The target is the medium/long-chain acyl-CoA thioesterase YigI from Solimonas.

Target sequence: MSADPAQSSAIDEARRIYEQAPYIQNLGAQVVEAGPGRIVAEFALAPHLTQHHGLLHAGAAATLADHTAGAAATTLLQAGQAVLTVEFKINILRPGRAPRYRCESEVLKPGRRISVVESSVWGVYEDGRRELQSKATVTLAVVDAEGI

Starting minibinder sequence: GEAEREAEIAAELRRSRELTLAIAEVFARFEPLTPEVLEEAQAFLRVANRRGQREFPLVGYVSFRKLSHPDVPPIPDDAFTDEDLDALLALVQ

The two are predicted to dock like this:
């Protein structure tokens, strides 16, 4: 059926925290799928997310990739834990021309201390076609929330 | 062709991911995972990123968020070499 109560609580917490960050609210990003080790979030391209030529700003792609990765890692945490990004790398593979962006983040290495997550940022077109716009690998430290 | 280029990019991304995972495995074994250890881990991830950029110039921008404590000085970009990274990775084979 579903995850146990502790895991379901971590998933609910990941969704809640995701949408409460003011910077994420500015992106207009919302969680559309959530499960153990997996978060999918989307936003619509808007003028404030574009660079001078109307393409998706690389900073918006990077923010979506990093934040969604943190949420994916959070779904696997125990109560009282948090994640902080140590480092991530992102490869911009295509210009961001699509009207919507979907980030699929999956935990590659769940760890008690270090988690590694892969984020795939897809441009999504009105006809449903998708193209991989960027891909990130995110390394996160698992810490006690009180130590933040 | 385009198919060959896409396969090359995918291979580059896979190698970069595997290197990141190996570094993470080494540093996940330290107890405690102090701010100093995290700074060192971040420094080795930067070595790996620079190596990837040299070997596969299509591998793109590296962005990082620094976990820092005010009393932990940042490790300079050139503190570790490719040889230091190779030695580190040998710990997990």
């Amino acid at each position: 059926m579903s995850a146990d109560p502790a895991q379901s609580s971590a998933i609910d917490e990941a969704r809640r925290i995701y949408e409460q960050a003011p910077y994420i609210q500015n992106l207009g990003a919302q969680v559309v799928e959530a499960g153990p080790g997996r978060i999918v979030a989307e936003f619509a391209l808007a003028p404030h997310l574009t660079q001078h030529h109307g393409l998706l700003h690389a900073g918006a792609a990077a923010t979506l990739a990093d934040h969604t990765a943190g949420a994916a890692a959070t779904t696997l945490l125990q109560a009282g834990q948090a994640v902080l990004t140590v480092e991530f790398k992102i490869n911009i593979l295509r210009p961001g021309r699509a009207p919507r962006y979907r980030c699929e983040s999956e935990v590659l290495k769940p760890g008690r201390r270090i988690s590694v997550v892969e984020s795939s940022v897809w441009g999504v077109y009105e006809d449903g076609r998708r193209e991989l716009q960027s891909k990130a690998t995110v390394t996160l430290a698992v810490v006690d929330a009180e130590g933040i | 062709g385009e198919a060959e280029r896409e396969a090359e990019i995918a291979a580059e991304l896979r190698r970069s991911r595997e290197l990141t995972l190996a570094i993470a495995e080494v540093f996940a074994r330290f107890e405690p995972l102090t701010p100093e250890v995290l700074e060192e881990a971040q420094a080795f991830l930067r070595v790996a990123n620079r190596r990837g950029q040299r070997e596969f110039p299509l591998v793109g921008y590296v962005s990082f968020r620094k976990l820092s404590h005010p009393d932990v000085p940042p490790i300079p970009d050139d503190a570790f070499t490719d040889e230091d990274l190779d030695a580190l990775l040998a710990l997990v084979q």

All structures and binding outcomes described here are computed, and none comes from an experiment.

## Candidate 1

A28D is predicted to destabilize the complex severely. Ala28, in binder helix 1, grazes target Lys109, Arg113 and Ile114. Aspartate could in principle complement these basic neighbours, but the variant cannot be placed reliably, so the loss is unexplained. The starting design remains the template, the best design so far.

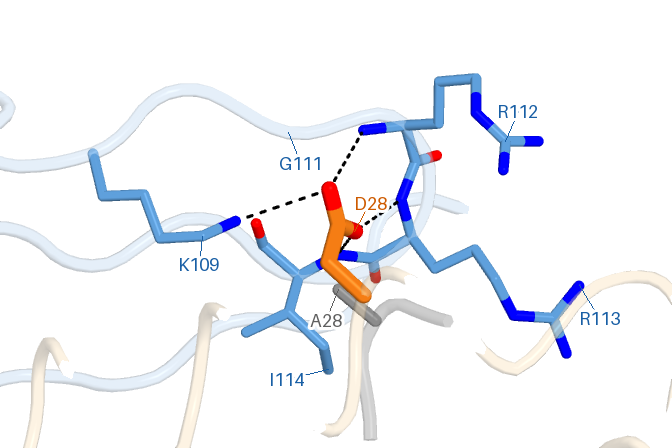
A28D, with the old side chain in gray, the new one in orange, and target Lys109 and Gly111 to Ile114 in blue. In every panel, a dashed line is a polar contact in that particular model; the discussion ignores those that don't recur across predictions.

## Candidate 2

For E6R+E25H+E31D, the predicted effect is strongly negative. Binder Glu6 and Glu31 form salt bridges with target Arg94 and Arg113, respectively, while Glu25 brushes target Lys109. No dependable binding mode emerges. Removing acids from a basic surface is a plausible cause, although the three changes cannot be separated.

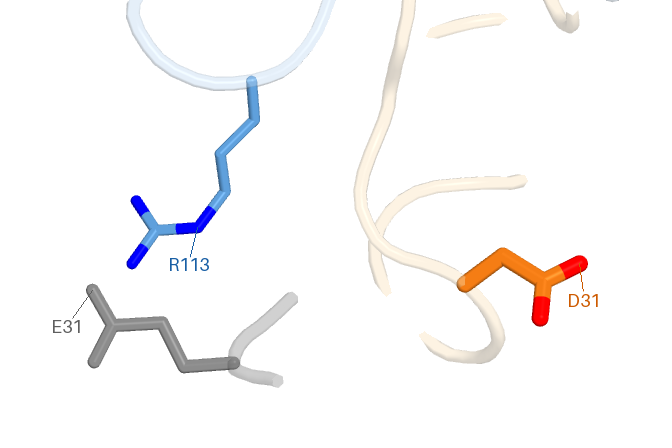
E31D beside target Arg113, overlaid on the template pose.

## Candidate 3

A41L+N49D+E83A is predicted to be highly damaging. Of these binder residues, only Asn49 in helix 2 engages the target steadily, hydrogen bonding to its Glu87 and Lys89. Aspartate lacks the amide donor and might repel Glu87, but the variant's placement is uncertain and the other substitutions may contribute.

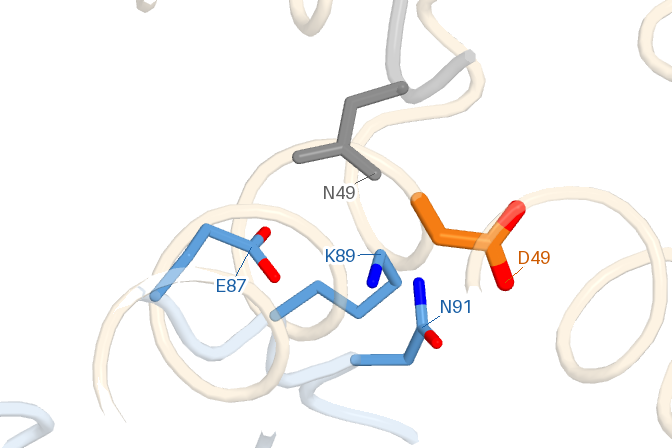
N49D near target Glu87, Lys89 and Asn91, overlaid on the template pose.

## Candidate 4

R29Q has a large negative predicted effect. Arg29, in binder helix 1, makes no lasting contact with the target, and the variant has no trustworthy pose. The contacts do not explain this result.

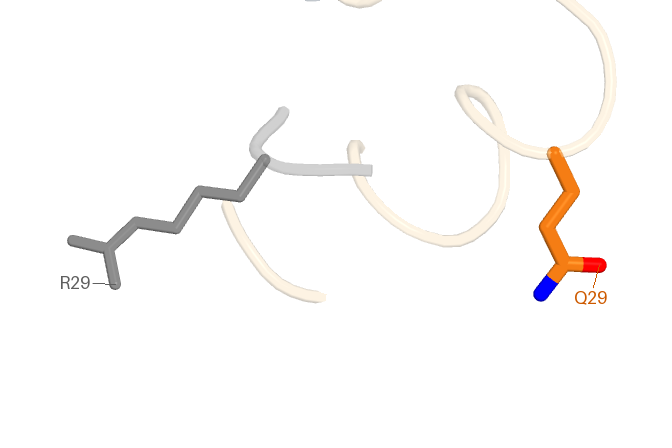
R29Q overlaid on the template pose, with no target residue near enough to draw.

## Candidate 5

P35F is predicted to destabilize the complex greatly. Pro35, in binder helix 2, has no regular target partner, and the variant's position is unresolved. An effect on the binder's own shape is conceivable, since proline restricts the backbone.

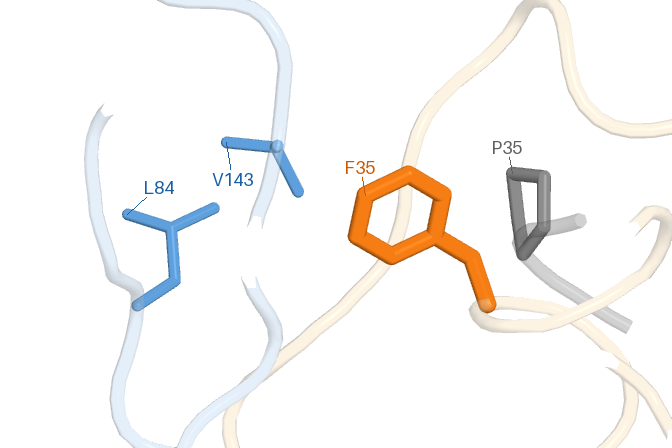
P35F with target Leu84 and Val143.

## Candidate 6

The predicted effect of L21W is sharply negative. Leu21, in binder helix 1, rests against target Lys109 and Val116. The indole may be too large for this space, though there is no reliable model of the variant to confirm it.

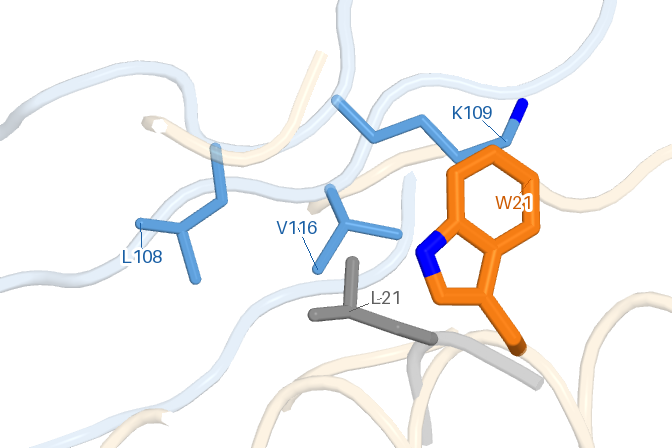
L21W near target Leu108, Lys109 and Val116, overlaid on the template pose.

## Candidate 7

Together, L13Q+Y61K+K66Y are predicted to be very damaging. Binder Leu13 lies against target Asn91 and Leu93, whereas binder Tyr61 and Lys66 only skim the target strand spanning Val86 to Ile90. Losing hydrophobic surface at positions 13 and 61 may matter, but no clear binding mode emerges and no single cause can be assigned.

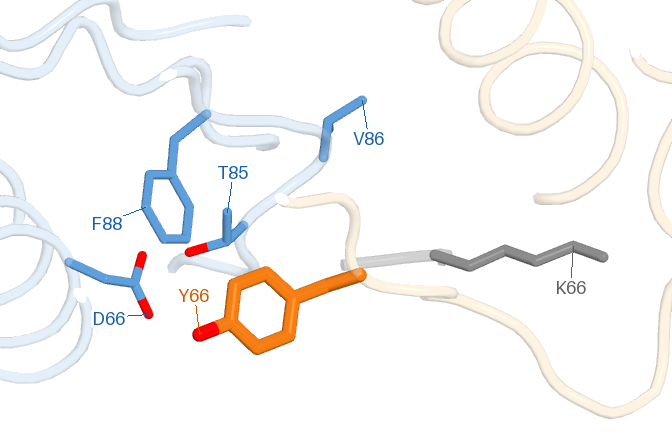
K66Y with target Asp66, Thr85, Val86 and Phe88.

## Candidate 8

A24I+F30Y+G60E is predicted to destabilize the complex strongly. Binder Ala24 lightly touches target Lys109, Ile114 and Val116, and binder Gly60 grazes target Ile90 and Asn91. The backbone of binder Phe30 hydrogen bonds to target Arg113. Enlarging two small residues could crowd the interface, but the variant's geometry is too uncertain to tell.

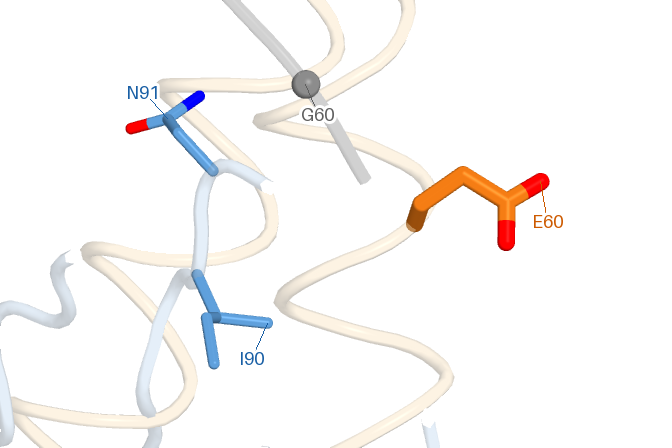
G60E beside target Ile90 and Asn91, overlaid on the template pose.

## Candidate 9

With L38S, the predicted effect is large and negative. Leu38, in binder helix 2, covers target Ala141. A small, polar serine probably cannot supply this hydrophobic contact, and the variant finds no convincing placement. The template is still the starting design.

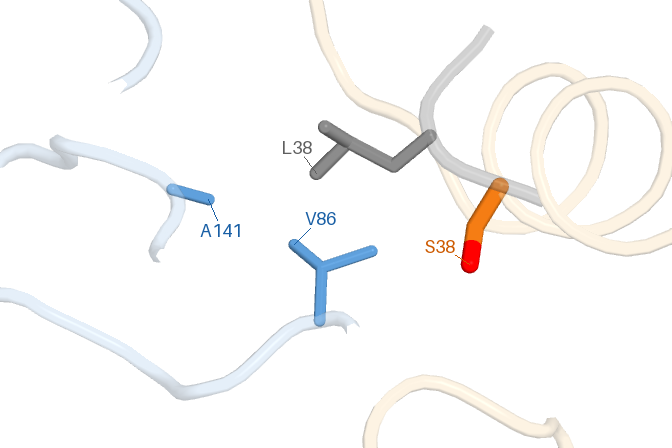
L38S with target Val86 and Ala141.

## Candidate 10

K66G is predicted to stabilize the complex. Lys66, in the loop after the binder's strand, only brushes target Val86, whereas Gly66 forms a main-chain hydrogen bond with it. Another appears between binder Gly60 and target Ile92. Glycine's conformational freedom may let the binder pair further along the target strand. This candidate becomes the template.

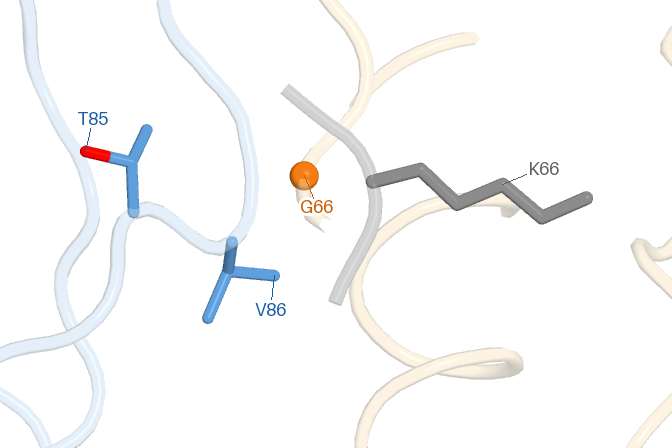
K66G with target Thr85 and Val86.

## Candidate 11

F30N+L38M+V62I is predicted to be severely damaging. Binder Asn30 loses the backbone bond to target Arg113, and Met38 makes only glancing contact with target Ala141, where leucine was well seated. Binder Ile62 retains main-chain pairing with target Ile90. Hydrogen bonds from binder Asn49 to target Glu87 and from Gly60 to target Ile92 also disappear, suggesting a general loosening that cannot be traced to one substitution.

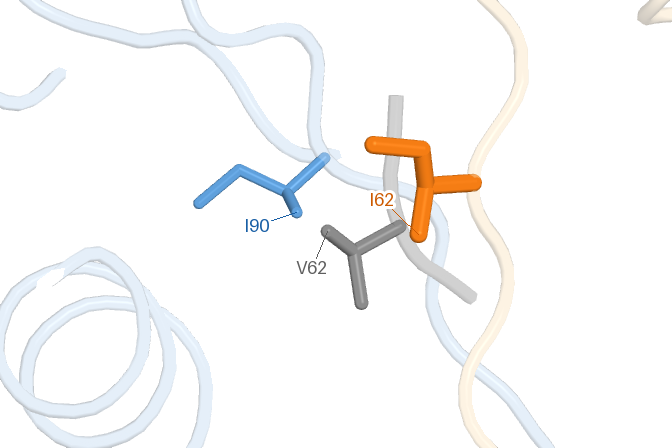
V62I beside target Ile90.

## Candidate 12

T20N carries a strongly negative predicted effect. In binder helix 1, Thr20 hydrogen bonds to target Lys89 and leans on target Thr137. Asparagine keeps the packing but redirects the bond to Thr137. Binder Glu25 gains a salt bridge with target Lys109, while Gly60 loses its bond to target Ile92. Threonine's compact, branched shape may fit this strand surface better than an amide does.

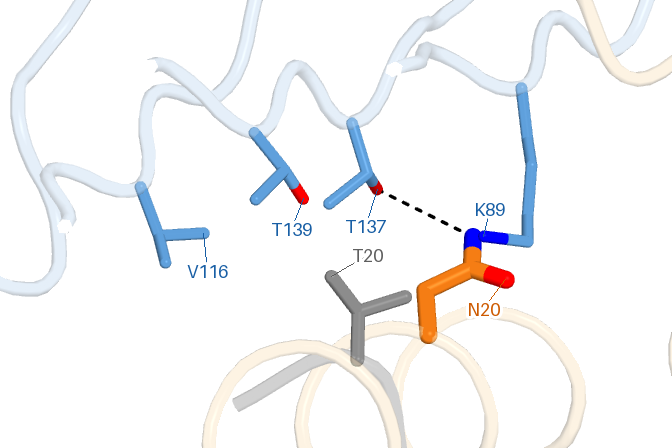
T20N with target Lys89, Val116, Thr137 and Thr139.

## Candidate 13

T20Q+L33W+Q42L is predicted to destabilize the complex profoundly. Besides changing binder Thr20, it enlarges Leu33, a loop residue lying against target Arg113 and Ile114. It also removes the Gln42 amide that bonds to the backbone of target Val86. Any of these could be responsible, and the variant's contacts cannot be established.

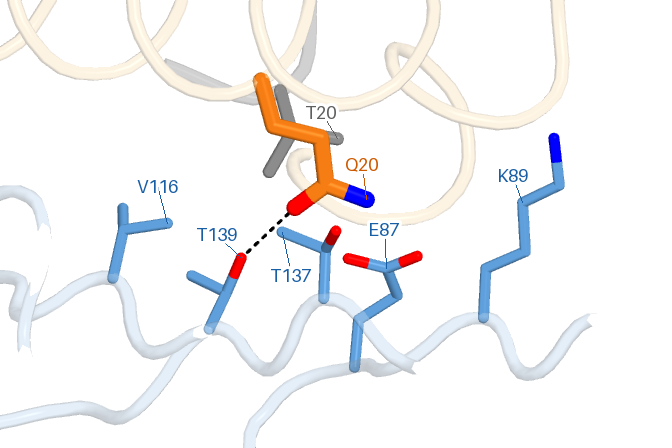
T20Q with target Glu87, Lys89, Val116, Thr137 and Thr139.

## Candidate 14

For A24P+E31L+L45T, the predicted effect is heavily negative. Proline at binder position 24 may distort helix 1, and Leu31 cannot reproduce glutamate's salt bridge with target Arg113. Threonine shortens binder Leu45, which reaches target Glu87 and Thr139. Without a credible pose, their contributions remain conjectural.

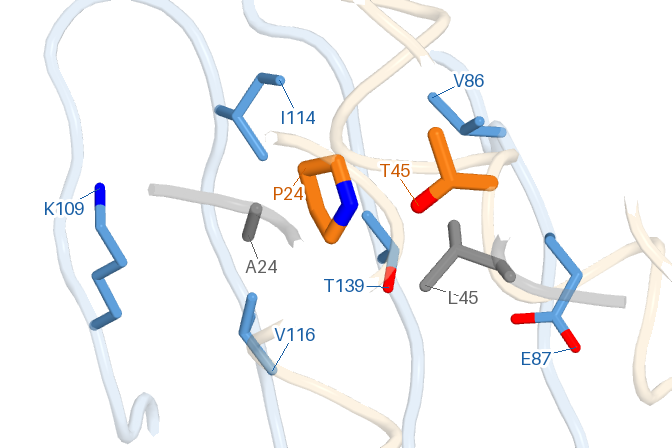
L45T and A24P near target Glu87, Ile114, Val116 and Thr139, overlaid on the template pose.

## Candidate 15

On its own, A41L is predicted to be highly damaging. Ala41, in binder helix 2, just reaches target Val86, yet the larger leucine makes no steady target contact. Binder Gly60 and Val62 lose their main-chain bonds to target Ile92 and Ile90, and binder Phe64 leaves target Ala62. The added bulk may displace the binder's strand, and could also have contributed in candidate 3.

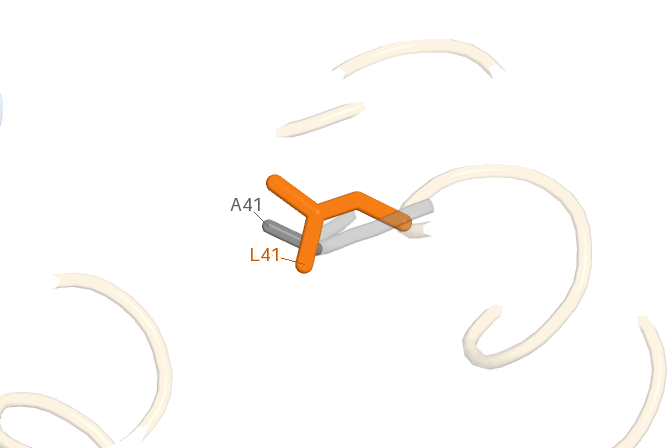
A41L, with the template overlaid on the new pose and no target residue near enough to draw.

## Candidate 16

S16T+A28D+F30E is predicted to be advantageous. Binder Ser16 only grazes target Lys89, whereas Thr16 hydrogen bonds to it and packs against both it and target Thr137. In the template, binder Ala28 touches target Ile114 and bonds through its backbone to target Arg113. Asp28 instead forms a salt bridge with target Lys109 and hydrogen bonds to the target backbone at Arg112, Arg113 and Ile114, as suits a carboxylate facing a loop's amide groups. Binder Glu30 gives up the backbone bond that Phe30 makes to Arg113.

Elsewhere, binder Arg5 and Ile9 engage target Leu93, and Glu12 pairs with target Lys89. Binder Leu13 leaves target Asn91, and Gly60 loses its bond to target Ile92, which therefore seems dispensable. Because A28D alone is predicted to damage the starting design, any benefit from it probably depends on Gly66 or the accompanying substitutions. All three pass into the template.

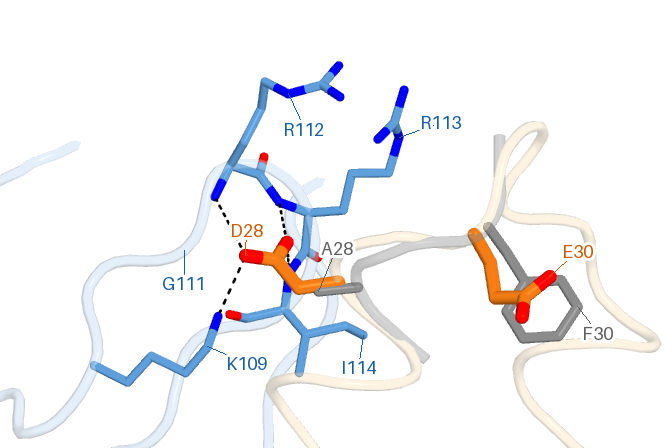
A28D and F30E with target Lys109 and Gly111 to Ile114.

## Candidate 17

L21Y+V62K+F64L is predicted to destabilize the complex greatly. Binder Tyr21 rests on target Lys109, abandoning leucine's contacts with target Leu108 and Val116. Binder Lys62 and Leu64 preserve main-chain pairing with target Ile90 and Phe88. Binder Leu13 and Glu25 gain packing, but Arg5, Thr16 and Gly60 lose interactions. As with L21W, an aromatic ring may fit poorly, although the strand substitutions could share the blame. The template is retained.

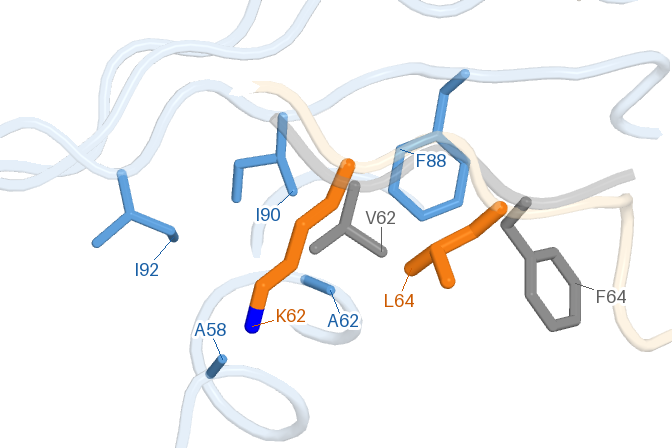
F64L and V62K with target Ala58, Ala62, Phe88, Ile90 and Ile92.

## What the predictions favor

The best design is S16T+A28D+F30E+K66G, with a confidently modelled interface and a large positive predicted effect relative to the start.

Final sequence: GEAEREAEIAAELRRTRELTLAIAEVFDREEPLTPEVLEEAQAFLRVANRRGQREFPLVGYVSFRGLSHPDVPPIPDDAFTDEDLDALLALVQ

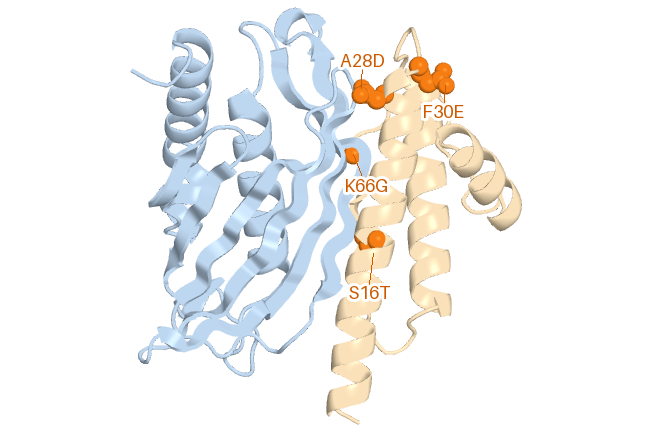
The final complex, with the target in pale blue, the binder in pale orange and the substituted side chains as orange spheres.

The predictions favor a binder that pairs with a target strand and lays helices across the adjoining sheet. Binder Val62, Phe64 and Gly66 make main-chain bonds to target Ile90, Phe88 and Val86. Glycine at 66 is the only individually isolated gain. In helix 1, the favored binder has compact threonines at 16 and 20 against target Thr137, and leucine at 21 against target Leu108 and Val116. Binder leucines 33, 38 and 45 cover target Ile114, Ala141 and Thr139, while the amides of binder Gln42 and Asn49 bond to target Val86 and Glu87.

Acidic side chains complement the target's basic residues: binder Glu6 meets target Arg94, Glu12 meets target Lys89, and Glu31 meets target Arg112 and Arg113. Binder Asp28 engages target Lys109 and the following loop, but is favored only in the final combination. Binder Arg17 supplies the opposite charge for target Glu118.

The predictions argue against tryptophan at binder position 21, asparagine at 20, serine at 38 and added bulk at 41 and, less directly, against removing the interface acids. They also favor keeping binder Arg29 and Pro35, so a residue without steady target contacts is not necessarily free to change.